The target is elongation factor Ts from Chloroflexota.

Target sequence: MAVDVKLVRDLRDQTGAGIMDCKEALEKSDGDMEKAIQALREKGVASATKRVGKDTNEGVIETYLHTGGRVGAMVELGCETDFVARTEEFRKLAHDICMQVAAMGPVYVEADEIEEGDDRPPAQIVLMLQPYIKNNSSSVGEMVRELAGKVGENIKVVRFTRLAVGE

Starting minibinder: MDFEKLEKLMKEALKESDEPVRKFLTKAFKNFYELYQATEDGDEEKTEEDEEFLEDMMEFLENLLKKLLEEAKQ

The two are predicted to dock like this:
């Protein structure tokens, strides 16, 4: 099936997926934009899900301390190999998540960690569900899964801590 | 947008929001205010990273608040 180049461009602009993935999704969906968007979401989720059980024994510990020294955060971002851990893109993500933690004050990494009786909105208290400050059309979890798909390794926020003077 | 204009927009959005959204906005703005005040009150020079991050946070909050207010008009 020949796929309209405009539709491929529109799908990429809407989803941020790679151009080849957008073309494939539109071909399988016979140009149906809604079906193609859903296929890309399922492909990204399925790819990241298949790797979720992979051990993340490599990674970095990254930090952020805001000017004045009154608010800071530390994050362990895990991956499968030292090669990925050394990349600038991986380390930038770890640093950006530190900044996210400092600014948004999450309590849990994942939704399944929420303690019984905690009735605060998950999008507020779960890091992976928080809107990402640097791209507020995406969650932190979506940005982590996007990088994992790009590099072909599981990436996991293992843990974080936030400190603020007087809290 | 400067801090005073953002604060006014925040107050408008809080009046138009239900309780879960109000709690989220209040916490986000409180955290932003703390970072903003630490940067403005110190004798230390602002880093480019902190300035960029504060700009990102302001843009994030502005976009969120404008979207909520636009939805409230419907």

Every structure and binding effect described here is predicted by computation, not measured.

The first candidate, F53S, is a far poorer predicted binder than the starting design. The binder's Phe53, on helix 3, rests against the target's Met99, Ala103, Ile133 and Lys134. With serine there, no reliable bound structure emerges, probably because a small polar side chain cannot cover this largely greasy patch. The starting design remains the parent sequence.

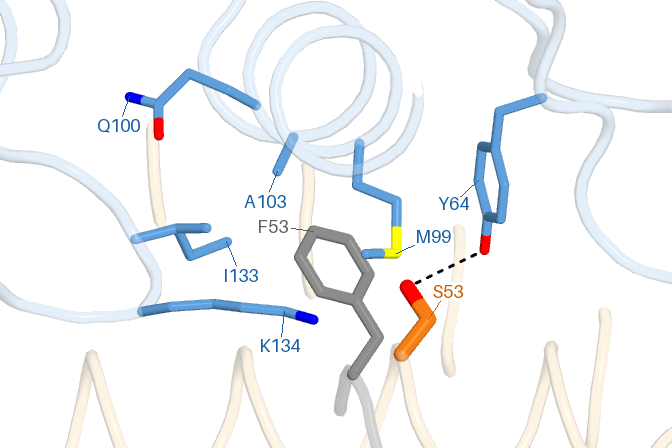
F53S near target Met99, Ala103, Ile133 and Lys134, with the old side chain in gray, the new in orange and target residues in blue. These views use one predicted model apiece and draw its polar contacts as dashes; the text goes by what most predictions agree on, which may be fewer bonds.

A38L+D50Y+F53Y is predicted to be harmful. In the parent sequence, Ala38 only grazes the target, while Asp50 hydrogen-bonds to target Tyr64 and Thr67. Tyrosine at 50 could disrupt those bonds, and at 53 it brings a hydroxyl to a nonpolar patch. The candidate cannot be placed confidently, and no single change can be blamed.

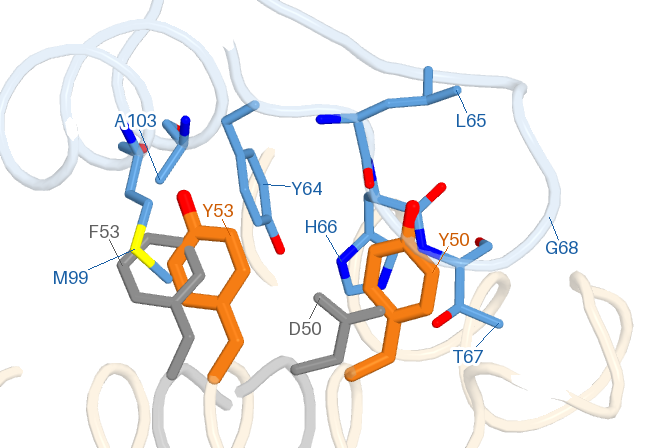
F53Y and D50Y, overlaid on the parent's pose, near target Tyr64, His66, Thr67, Met99 and Ala103.

E34F+T47D+F60Y gives a poorer predicted binder. Beforehand, binder Glu34 touches target Val71, loop residue Thr47 brushes target Thr67, and Phe60 lies against target Met104, Pro131, Ile133 and Asn136. The new complex is too uncertain to show which change is responsible.

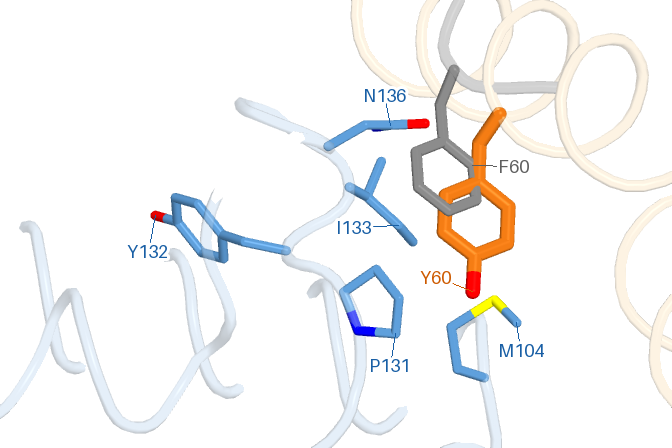
F60Y beside target Met104, Pro131, Ile133 and Asn136.

E34Q is predicted to be harmless, with no clear gain. Glu34, on binder helix 2, sits near the target's similarly negative Glu167. Neutral glutamine hydrogen-bonds to target Glu167 and Arg162 but gives up the Val71 contact, perhaps an even trade. The parent sequence stays as it is.

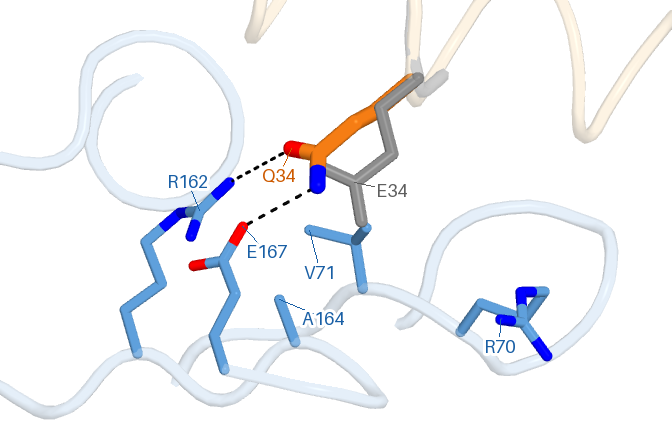
E34Q among target Val71, Arg162 and Glu167.

K27H makes a far better predicted binder. Lys27, on binder helix 2, scarcely reaches target Gly105. Histidine hydrogen-bonds to the backbone of target Met104 and settles against Gly105 and Gln124, suggesting that a compact polar ring fits better than a long, flexible chain. Elsewhere, binder Lys23 and Phe24 gain contacts with target Pro121 and Ala123, respectively, and Glu34 forms a salt bridge with target Arg162. This candidate becomes the parent sequence.

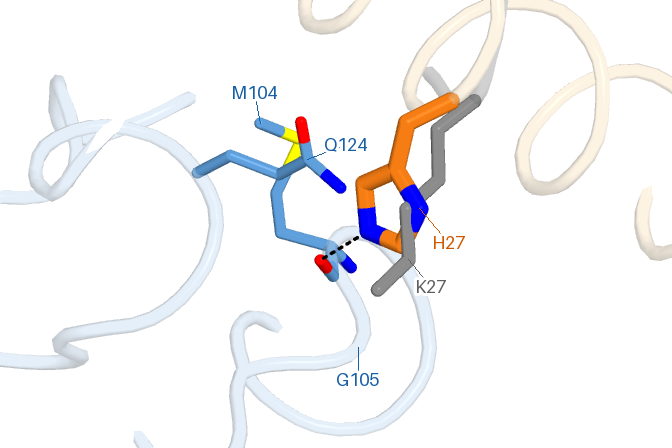
K27H beside target Met104, Gly105 and Gln124.

F24L is predicted to be tolerated, doing about as well as the parent sequence. The binder's Phe24, on helix 2, spans target Met104, Ala123, Gln124 and Pro131. Leucine keeps only Gln124 and Pro131, while other contacts shift around it. A branched hydrophobic side chain apparently suffices, but the change is not kept.

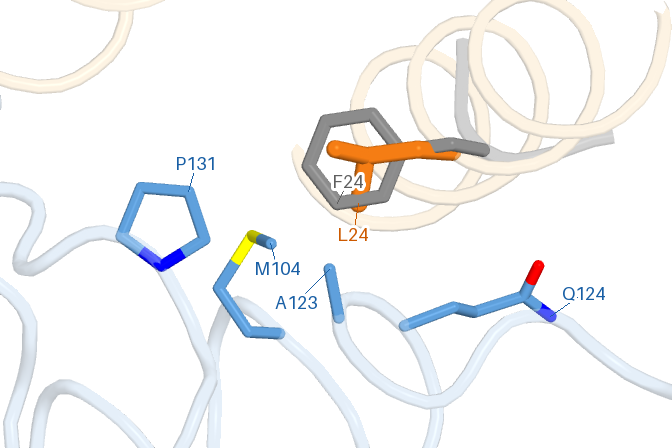
F24L facing target Met104, Ala123, Gln124 and Pro131.

At the same position, F24M is predicted to be very damaging. Of the ring's contacts, methionine retains only a faint touch on target Gln124. Since leucine is tolerated, losing aromaticity is not explanation enough. More likely, the flexible, unbranched chain fails to settle on this surface.

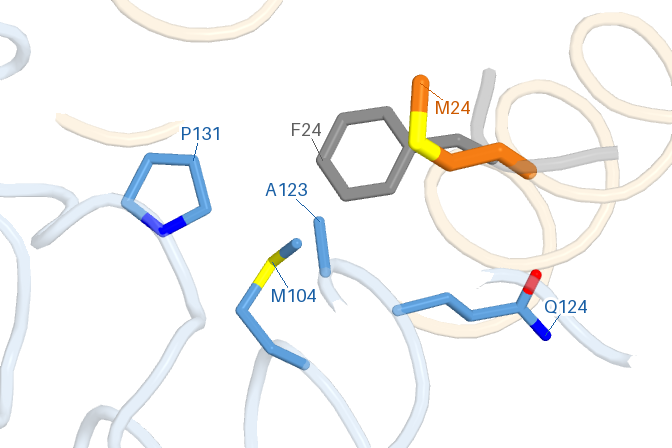
F24M with target Met104, Ala123, Gln124 and Pro131.

F32L yields a much poorer predicted binder. Phe32 reaches from binder helix 2 to target Ala103, Met104 and Ile133, whereas leucine makes no consistent contact with the target. The swap that is tolerated at position 24 seems to leave too little reach here.

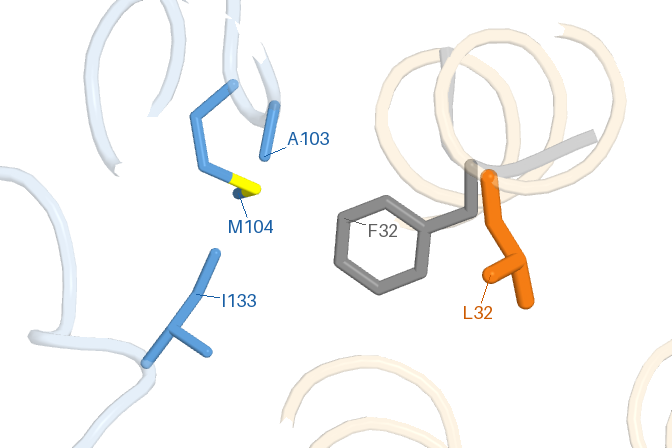
F32L near target Ala103, Met104 and Ile133.

E34D+F60I+N63S is predicted to be very harmful. In the parent sequence, Glu34 pairs with target Arg162, Phe60 covers target Pro131, Ile133 and Asn136, and Asn63 just skims that same Asn136. A shorter acid might miss its partner, and isoleucine might cover less surface, but without a dependable bound structure both remain guesses.

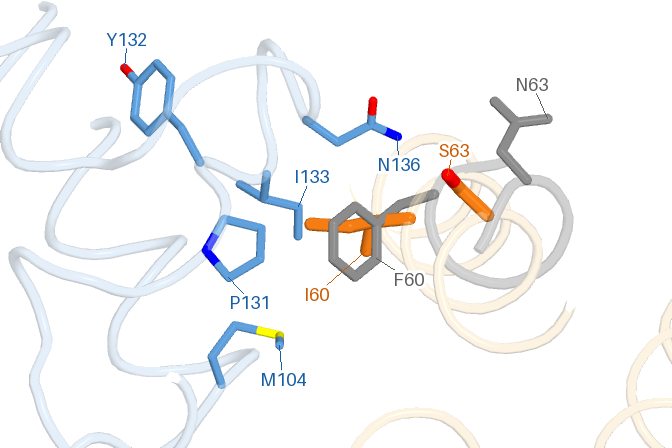
F60I and N63S near target Pro131, Ile133 and Asn136.

T39A is predicted to be helpful. Thr39, on binder helix 2, hydrogen-bonds to target His66; alanine loses that bond and nestles against target Thr67. An interface hydrogen bond must repay the cost of shedding water, so this one may be worth less than a snug fit. T39A joins K27H in the parent sequence.

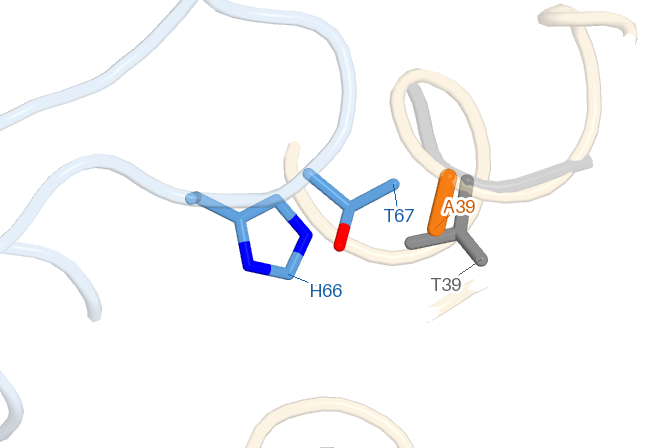
T39A next to target His66 and Thr67.

With H27E, the design is a far poorer predicted binder. The binder's His27 now hydrogen-bonds to the backbone of target Met104 and Gly105. Glutamate loses those bonds, keeping only contact with target Gln124, and binder Ala28 also parts from Met104. Both lysine and glutamate fare much worse than histidine, which points to the ring's shape and bonding geometry.

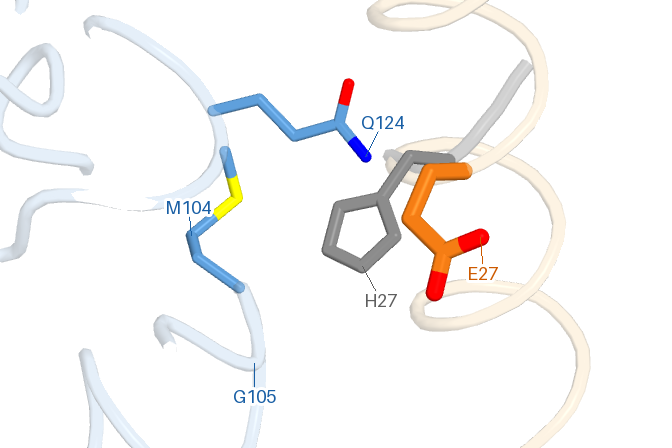
H27E beside target Met104, Gly105 and Gln124.

K23Q+A38D+G42S is predicted to be advantageous. Where binder Ala38 hardly meets the target, aspartate lies against target Arg70 and forms a salt bridge with it. Binder Gln23 touches target Pro121 as lysine did, and Ser42, in the loop, adds only a light brush with target Thr67 and Gly68. The charge pair is a plausible contributor, though none of these changes is tested alone. All three enter the parent sequence.

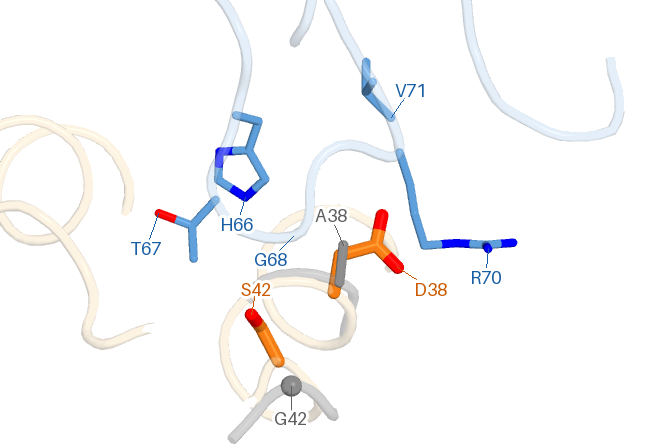
A38D and G42S near target Thr67, Gly68 and Arg70.

Q23I+F24L+F32I is a poorer predicted binder. Binder Ile23 still meets target Pro121, but Leu24 lets go of target Met104 and Pro131, and Ile32 has no lasting target contact. The earlier single changes make position 32 the likeliest cause, although this candidate does not isolate it.

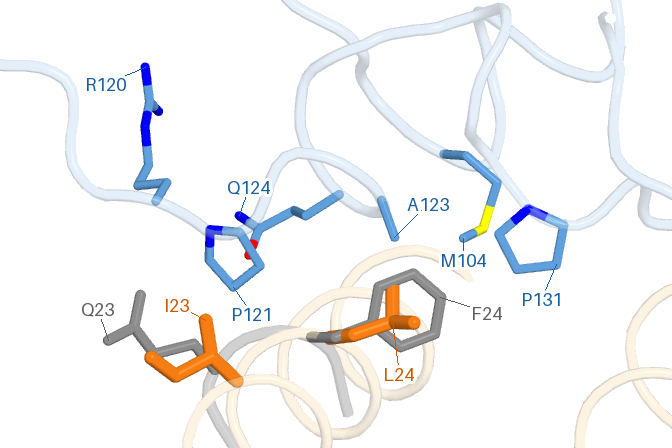
F24L and Q23I with target Met104, Pro121, Ala123, Gln124 and Pro131.

Q23E+F24M+F32K is predicted to be severely damaging, and its position on the target is uncertain. It removes the binder's Phe24 and Phe32 from around target Met104 and introduces an acid where Gln23 meets target Pro121. Methionine at 24 already fares badly alone, and lysine at 32 would probably be costly to bury on a hydrophobic patch.

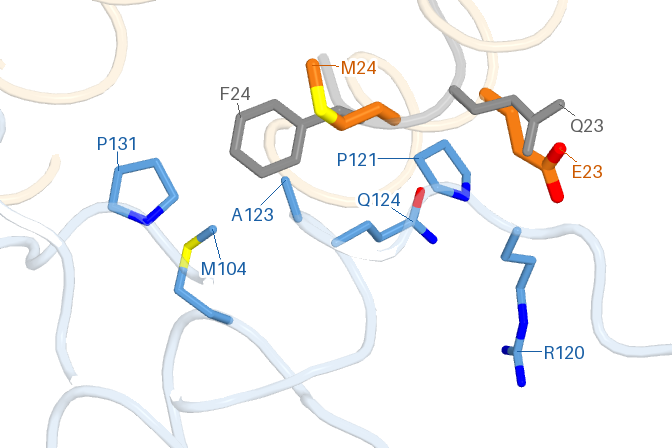
F24M and Q23E near target Met104, Pro121, Gln124 and Pro131.

M57I is predicted to be harmful. Met57, on binder helix 3, touches target Ile133; isoleucine keeps that contact and adds target Ala103. Elsewhere some contacts are gained, while binder Ala39 leaves target Thr67. These shifts do not readily explain the result, and methionine stays.

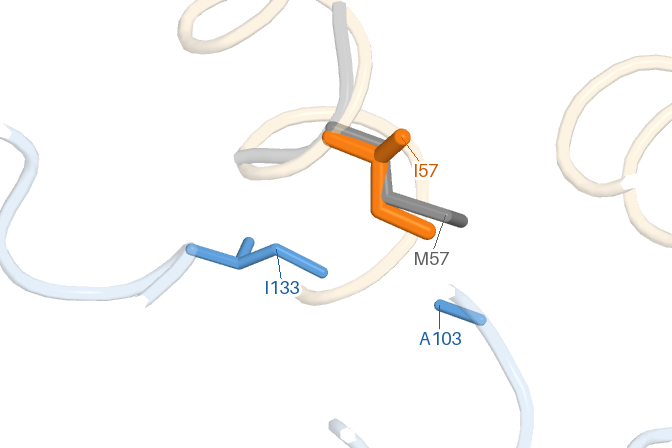
M57I beside target Ala103 and Ile133.

The best design overall carries K23Q+K27H+A38D+T39A+G42S. It is a far better predicted binder than the starting design, with a confidently modelled interface.

Final sequence: MDFEKLEKLMKEALKESDEPVRQFLTHAFKNFYELYQDAEDSDEEKTEEDEEFLEDMMEFLENLLKKLLEEAKQ

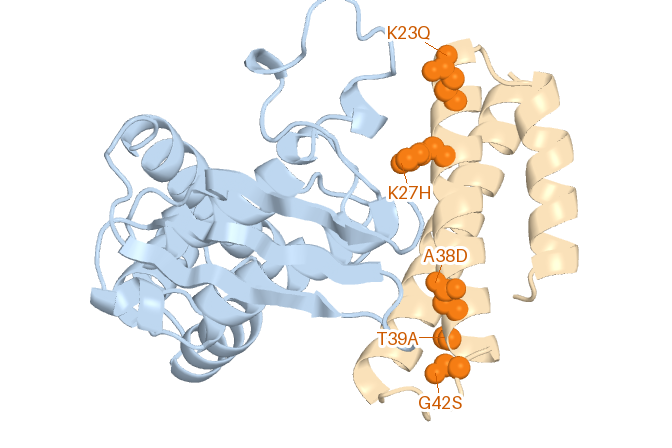
The final complex, with the target in pale blue, the binder in pale orange and side chains that differ from the start as orange spheres.

For this target, the predictions favor large hydrophobic side chains over the surface formed by its Met99, Ala103, Met104, Pro131 and Ile133. Binder positions 32 and 53 do best with phenylalanine, position 24 accepts phenylalanine or leucine, and position 57 prefers methionine to isoleucine. Binder Phe60 also covers this surface, though it is only changed alongside other residues. Beside the patch, histidine at binder position 27 is strongly favored and hydrogen-bonds to the target's backbone.

Around the target's Tyr64 to Arg70, the favored design uses small or acidic residues. Binder Ala39 fits against target Thr67, Asp50 hydrogen-bonds to target Tyr64 and Thr67, and Asp38 pairs with target Arg70, although support for both aspartates comes from combined changes. The clearest things to avoid in the binder, going by the predictions, are serine at 53, leucine at 32, methionine at 24, and lysine or glutamate at 27.